# Design review: a minibinder for immunity protein 7

The starting design is an 86-residue helical minibinder that lies across the strands of its target, immunity protein 7 of a polymorphic toxin system from Oryzihumus leptocrescens. All structures and binding outcomes here are computed, not measured.

Target sequence: MPAGGHPDPTAYRAVEGRLRAATDRGAVLDDPSDTELLGLLEDIDAGEGSCLIVERLDDRSGQTYVQVLRTEADPGWEVEHRAGSPERHFHTVVGDIESAHHLVAGWALDRPDWLGSVPWTRVEFNP

Starting binder: MDIEELKEWLKNMSSNVDPPSPPVVGVRLYQKIKDVELSDEEVEELKNVVEKRSDKFFERYGIEDEKKKKRIIDSLYKIIEERRKQ

Computed backbone of the complex, before any changes:
């Protein structure tokens, strides 16, 4: 089982297609640019919502996405990504918006370095 | 979308097959109801689904932080409340 705490970078190379970024305050951007993704995170940092989801729409199951959640208790950003199923769901925490943006844009635009730039912990879903 | 379809969709927040993450539920809920007006009864029905499913939802995702739970639930309630008829 390759999901033992470290995601497999090859799982993301075959996922292509349209993207949709959306926030819990109603922003929706199709095929967002690097700069547009930063703008959504800046809105969240300014208090306009708390989370951003970017999905690969060609996975019609809705199971291929990255998410960012702004935390209030300890200033920071929770970043998670799911690679097709709940068994491939990974979590990290980064301390600033620049790091959160690096991960989201790297995922969305299929950049080579985002996945290995931080430690990921696999999230286990309880039955 | 009618209220019964929306309730059924929302019950999947606690699904044991393909559980959504809590932030995903909020984003998708907003998009599903952004053009809907909800009666007072419908608002309470949707809030009741969230209330009844939330413990299993957080248990499945492994969220134990009460402040994080509260923020997620309050966000879902706010999304629903905003669609209440004036």
């Amino acid at each position: 089982m390759p999901a033992g705490g470290h995601p497999d970078p090859t799982a993301y190379r075959a996922v292509e297609g349209r993207l949709r970024a959306a926030t819990d305050r109603g922003a929706v951007l199709d095929d967002p640019s690097d700069t547009e993704l930063l703008g959504l995170l800046e809105d969240i940092d300014a208090g306009e919502g708390s989370c951003l989801i970017v999905e690969r729409l060609d996975d019609r199951s809705g199971q291929t996405y990255v998410q960012v959640l702004r935390t209030e208790a300890d200033p920071g950003w929770e970043v998670e990504h799911r690679a097709g199923s709940p068994e491939r769901h990974f979590h990290t925490v980064v301390g600033d918006i620049e790091s959160a943006h690096h991960l989201v844009a790297g995922w969305a635009l299929d950049r080579p370095d985002w996945l290995g730039s931080v430690p990921w912990t696999r999230v286990e879903f309880n039955p | 979308m009618d209220i019964e379809e929306l309730k059924e969709w929302l019950k999947n927040m606690s699904s044991n097959v393909d559980p959504p993450s809590p932030p995903v539920v909020g984003v998708r809920l907003y998009q599903k109801i952004k053009d809907v007006e909800l009666s007072d009864e419908e608002v309470e029905e949707l809030k009741n689904v969230v209330e009844k499913r939330s413990d299993k939802f957080f248990e499945r995702y492994g969220i134990e932080d009460e402040k994080k739970k509260k923020r997620i639930i309050d966000s879902l309630y706010k999304i629903i409340e905003e669609r209440r008829k004036q």

Binder helix 2 is central: P23, V24 and V27 cover a patch around target C51 and I53, while R28 pairs with target E55. The preceding loop reaches target Q67 and R82, helix 3 meets target F125 and N126, and helix 4 makes polar contacts with target D24 and E78.

Every swap is in the binder. Each variant is built on and compared with the reference, meaning the best design so far.

## 1. S21V

Binder S21, in the loop before helix 2, hydrogen-bonds to target Q67. Following S21V, the complex is predicted to be less stable. No reliable pose emerges, but valine has no hydroxyl, so loss of that bond is a plausible cause.

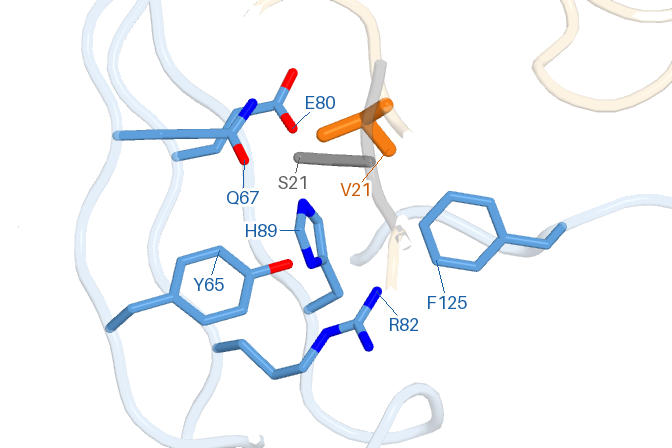
S21V near target Q67, E80 and R82, with the old side chain gray, the new one orange and target residues blue. Throughout, dashed lines are the polar contacts of just the one model drawn; the text goes by what most predictions agree on, which may be fewer bonds.

## 2. V27L

Binder V27, in helix 2, nestles against target A22, T23, D24 and I53. Once V27L is made, the modelled interaction is severely undermined. The variant cannot be placed with confidence. Leucine is also hydrophobic but reaches farther and branches differently, which suggests a site with little spare room.

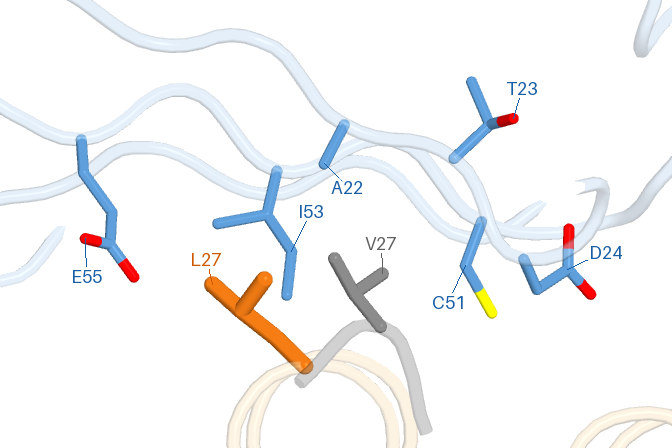
V27L among target A22, T23, D24 and I53.

## 3. K68Y

On helix 4, binder K68 forms a salt bridge with target E78. Due to K68Y, the predicted interaction is greatly weakened. The binding mode is uncertain, though a neutral, bulky ring is probably a poor substitute for a flexible cation beside this glutamate.

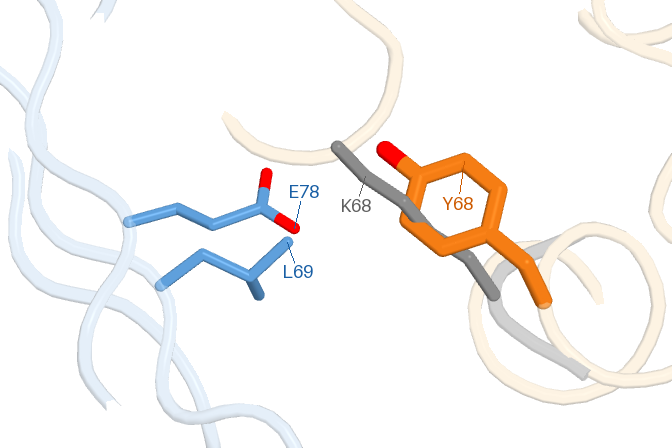
K68Y laid onto the reference pose, with target L69 and E78.

## 4. S21R

This variant tries arginine in place of binder S21, the hydrogen-bond partner of target Q67. Binding drops, per the model, and no dependable pose results. Arginine can donate hydrogen bonds, but it may be too long here, and nearby target R82 could repel it.

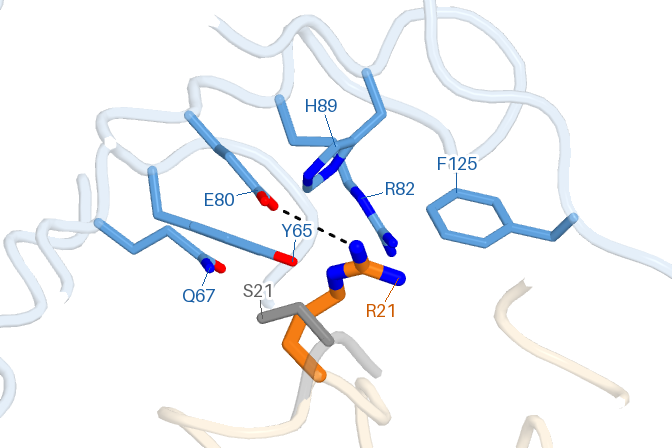
S21R with target Q67, E80 and R82.

## 5. P19L+S21L

Binder P19 hydrogen-bonds through its backbone to target R82, and S21 in the same loop bonds to target Q67. Following P19L+S21L, the computed complex is much less stable. Its geometry is unresolved. Losing proline's rigidity, serine's hydroxyl or both could be responsible; the effects cannot be separated.

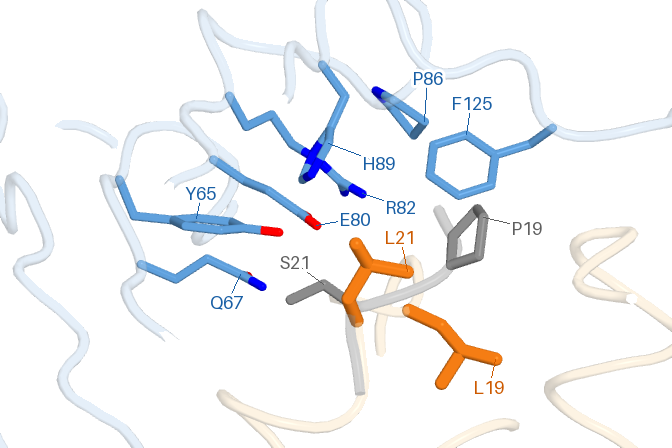
P19L+S21L near target Q67, R82, P86 and F125.

## 6. Y30W

Binder Y30, in helix 2, lies along target D24, R25 and G26. Once Y30W is made, the predicted interaction weakens. Tryptophan keeps only target G26, although binder R60 gains a hydrogen bond to the backbone of target N126. The larger ring seems to follow this stretch of surface less closely.

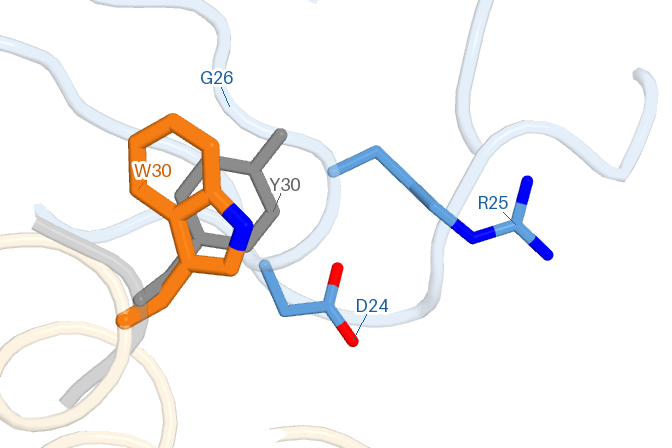
Y30W beside target D24, R25 and G26.

## 7. R28Y+E59N

Binder R28, in helix 2, forms a salt bridge with target E55 and hydrogen-bonds to the backbone of target G62. Binder E59, in helix 3, bonds through its own backbone to target N126. Due to R28Y+E59N, the modelled interaction is reinforced, and this variant becomes the reference.

Y28 both rests against target E55 and hydrogen-bonds to it, while N59 retains the backbone bond. Binder Y61 gains a hydrogen bond to target R82, binder R71 trades contact with target T71 for a salt bridge with target E72, and binder V24 leaves target Y65. The ring's packing may help, as may removing a negative charge near an acidic target, but neither swap is tested alone.

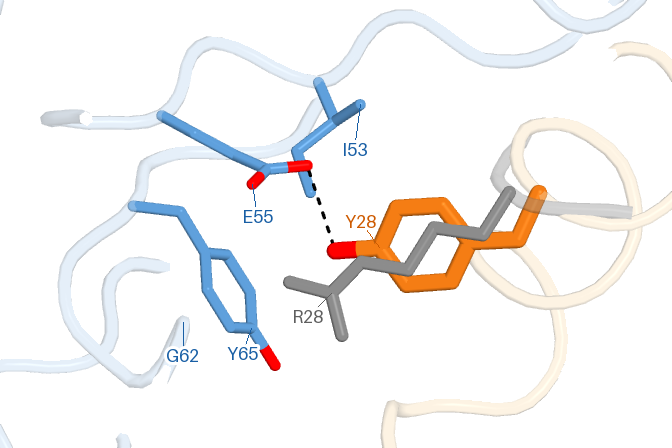
R28Y with target I53, E55, G62 and Y65.

## 8. I72M+I79K

Binder I72 and I79, both in helix 4, only graze target L69 and D24, respectively. With I72M+I79K tried, predicted binding drops sharply.

M72 remains marginal, while K79 lies against target D24, forming a salt bridge and a hydrogen bond to its backbone. However, the binder shifts, and its P19 and S21 lose their bonds to target R82 and Q67. The new charge pair may come at the loop's expense, though either swap could cause the movement.

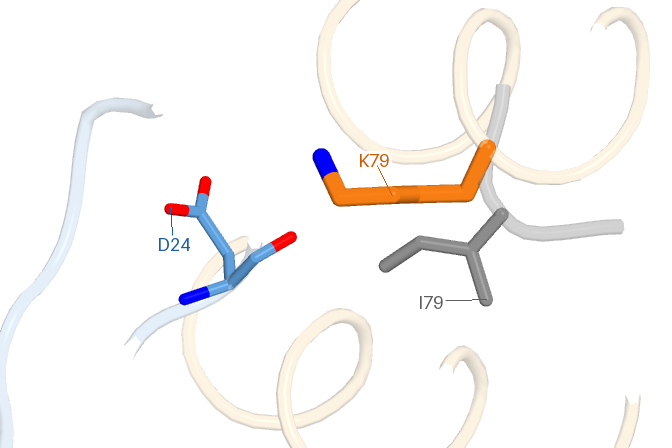
I79K beside target D24.

## 9. P23H

Binder P23, near the start of helix 2, sits against target C51 and L69 in the reference. Following P23H, the complex is predicted to be far less stable.

Histidine keeps both contacts and adds a hydrogen bond to target Q67. Elsewhere, binder Y28 loses its packing against target E55, and binder Y61 its bond to target R82. The bigger side chain may disturb the seating of the helix, whose first turn also suits proline's constrained backbone.

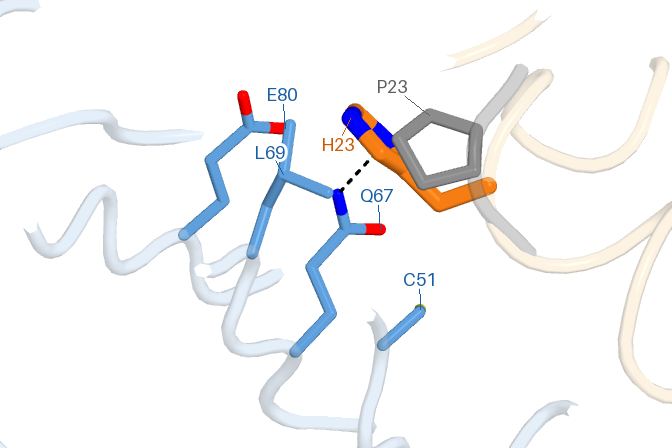
P23H among target C51, Q67 and L69.

## 10. S75E

Binder S75, in helix 4, hydrogen-bonds to target D24. Once S75E is made, the computed interaction is badly undermined. The bond gives way to two neighbouring negative charges, making repulsion the likely cause. Binder K68 also stops packing against target E78.

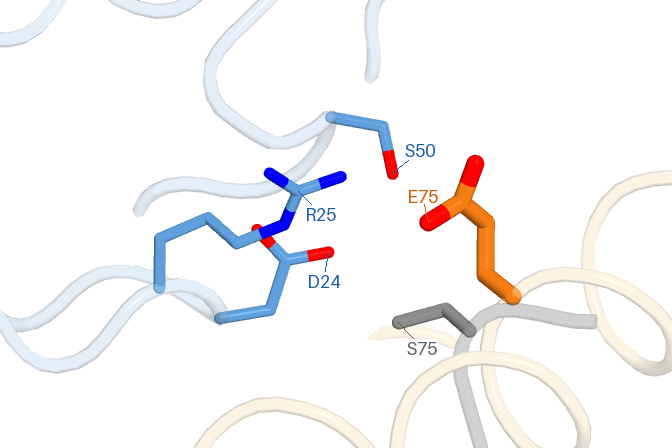
S75E near target D24, R25 and S50.

## 11. G26L

Binder G26, in helix 2, makes only faint contact with target D24. Due to G26L, the predicted interaction is reinforced, and the swap joins R28Y+E59N in the reference.

Leucine presses against target D24 and C51, and the binder resettles. Its D18 gains a salt bridge with target R82, its P19 meets target F125 and its P23 reaches target I53, while the loop's backbone bonds to target Q63 and R82 disappear. Leucine probably fills a gap, and it also favors a helix more than glycine does.

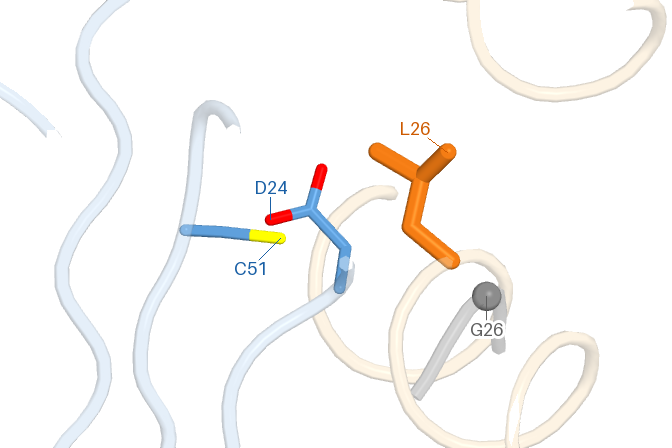
G26L with target D24 and C51.

## 12. P23E

Binder P23 now touches target C51, I53, Q67 and L69. With glutamate tried here, binding falls steeply, per the model. There is no trustworthy pose to inspect. Burying a charge in this largely nonpolar patch is probably costly and, as with histidine, proline's compact shape is lost.

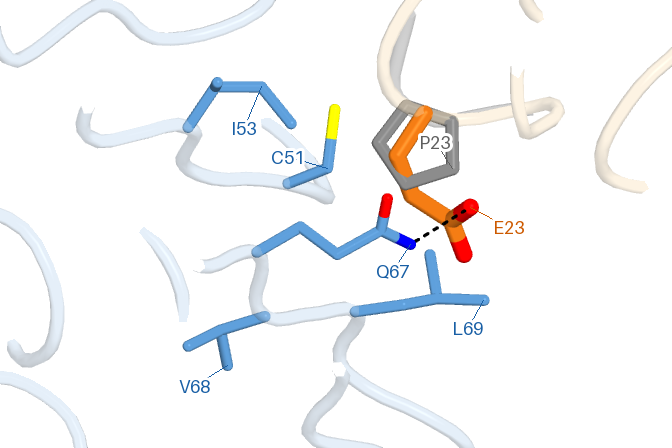
P23E among target C51, I53, Q67 and L69.

## 13. K68R

This swap keeps the positive charge with which binder K68 pairs with target E78. Following K68R, the modelled complex is much less stable. The binder has no convincing placement, so contacts cannot explain the result. Taken with K68Y, it suggests that lysine's slender shape matters and charge alone is insufficient.

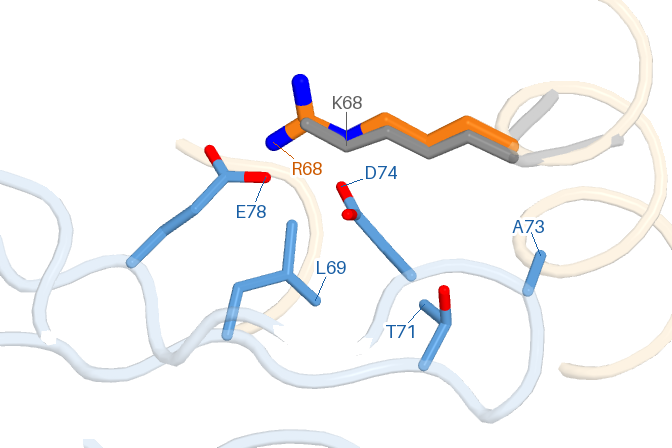
K68R laid onto the reference pose, with target T71, D74 and E78.

## 14. N12Q

Binder N12, in helix 1, has no consistent contact with the target. Once N12Q is made, the predicted interaction is about the same as in the reference, and the swap is not carried forward.

Glutamine touches target M1 and hydrogen-bonds to its backbone, while binder Y61 gains a bond to target E80. Chain ends are often mobile, which may be why reaching this one adds little.

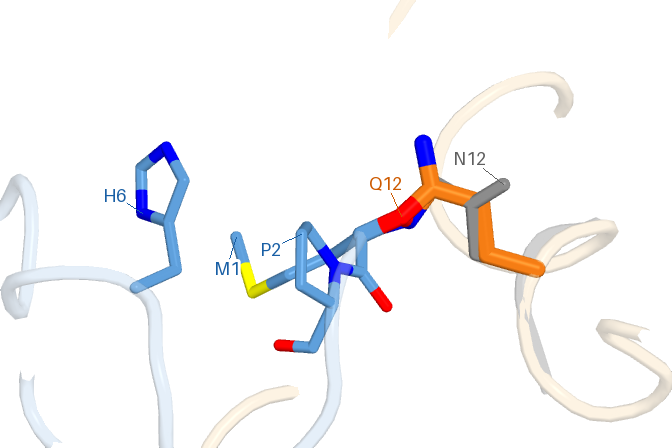
N12Q near target M1, P2 and H6.

## 15. Q31L

Binder Q31, in helix 2, brushes target T23, G26 and V28. Due to Q31L, the computed interaction is undermined. Leucine only skims target A22 and V28 and, despite gains elsewhere, binder V27 loses contact with target D24. This position may be too exposed to reward a hydrophobic side chain.

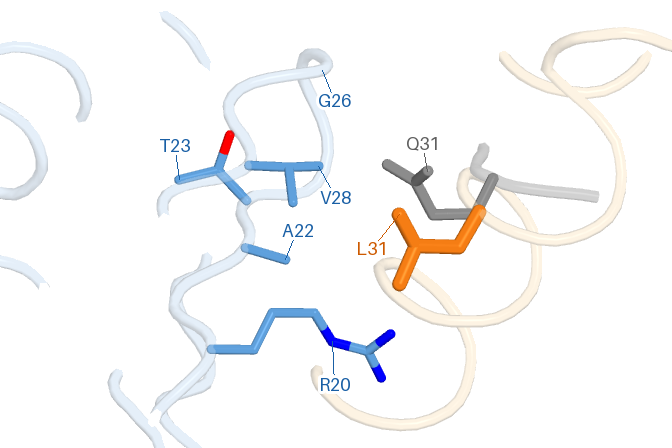
Q31L with target A22, T23, G26 and V28.

## 16. Y61R

Binder Y61, in helix 3, leans on target F125. With Y61R tried, binding rises, per the model, and the variant becomes the reference.

Arginine keeps that contact and adds a salt bridge with target E80, although binder V24 parts from target I53. Its long aliphatic stem likely stands in for the ring while its charged tip engages the glutamate.

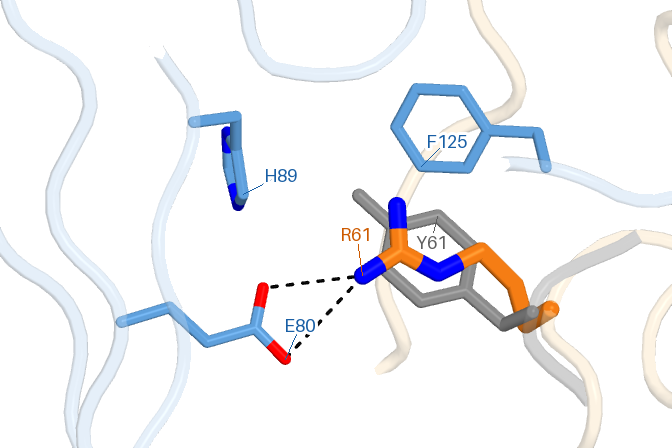
Y61R beside target E80, H89 and F125.

## 17. L26K

In this reference, binder L26 rests against target C51. Following L26K, the complex is predicted to be less stable.

Lysine keeps that contact and adds a salt bridge with target D24 and a hydrogen bond to target S50. Yet the binder moves, separating its P19 from target F125 and its P23 from target I53, and breaking its K68 bridge to target E78. Those losses appear to outweigh the gains.

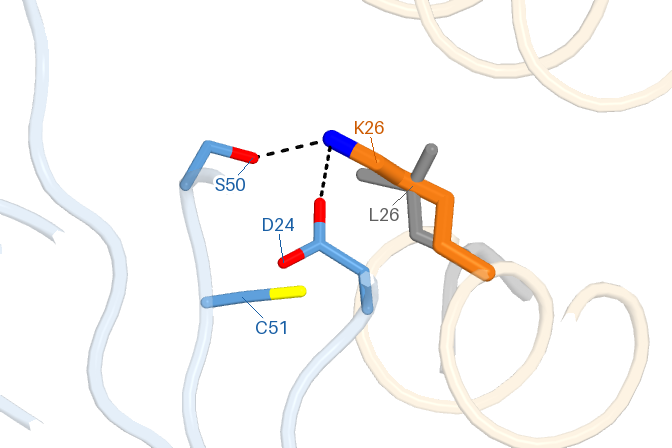
L26K with target D24, S50 and C51.

## 18. L26Y

Here tyrosine replaces binder L26, the helix 2 neighbour of target C51. Once L26Y is made, the modelled interaction is severely undermined.

The ring touches target D24 and C51, but the pose changes and binder D18 loses contact with target P86. Tyrosine may be too bulky for the space leucine fills, though these contacts hardly explain so large a drop.

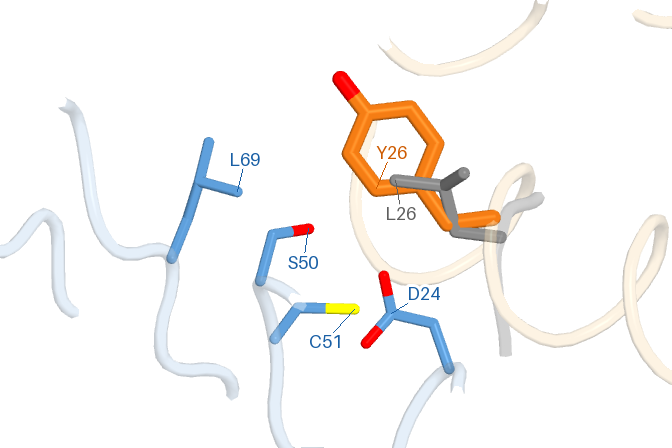
L26Y among target D24, S50, C51 and L69.

## The resulting design

The best design carries G26L+R28Y+E59N+Y61R. It is predicted to bind far better than the start, with a confidently modelled interface.

Final binder: MDIEELKEWLKNMSSNVDPPSPPVVLVYLYQKIKDVELSDEEVEELKNVVEKRSDKFFNRRGIEDEKKKKRIIDSLYKIIEERRKQ

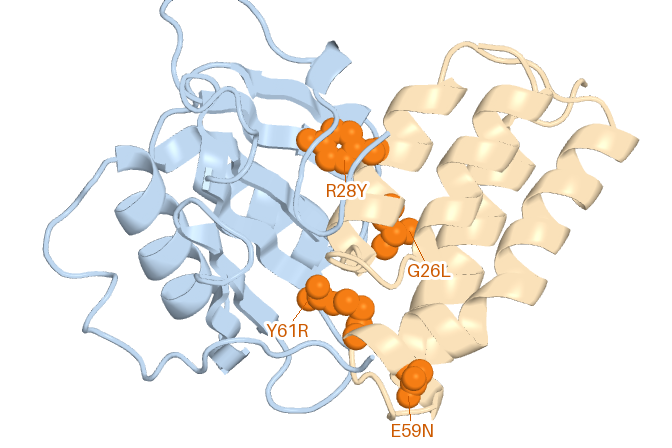
The whole final complex, with the target pale blue, the binder pale orange and side chains that differ from the start as orange spheres.

## What this target wants

The predictions favor a closely fitted helix 2 over target A22, C51, I53 and L69. On the binder, that means proline at 23, a small branched valine at 27, and leucine at 26 in preference to glycine, lysine or tyrosine. At the edge, they prefer tyrosine to tryptophan at 30 and polar glutamine to leucine at 31.

Around this core, they favor polar partners of suitable reach: binder S21 for target Q67, binder R61 for target E80 and F125, and binder K68 for target E78. Binder Y28, which bonds to target E55, is supported only together with N59.

They disfavor extra bulk at binder positions 21, 23 and 27, replacing binder K68 even with arginine, and acidic side chains at binder 23 or 75. Lysines that pair with target D24 also deserve caution: both variants with that salt bridge shift the binder and lower predicted binding. A new contact is best judged by what happens across the whole interface.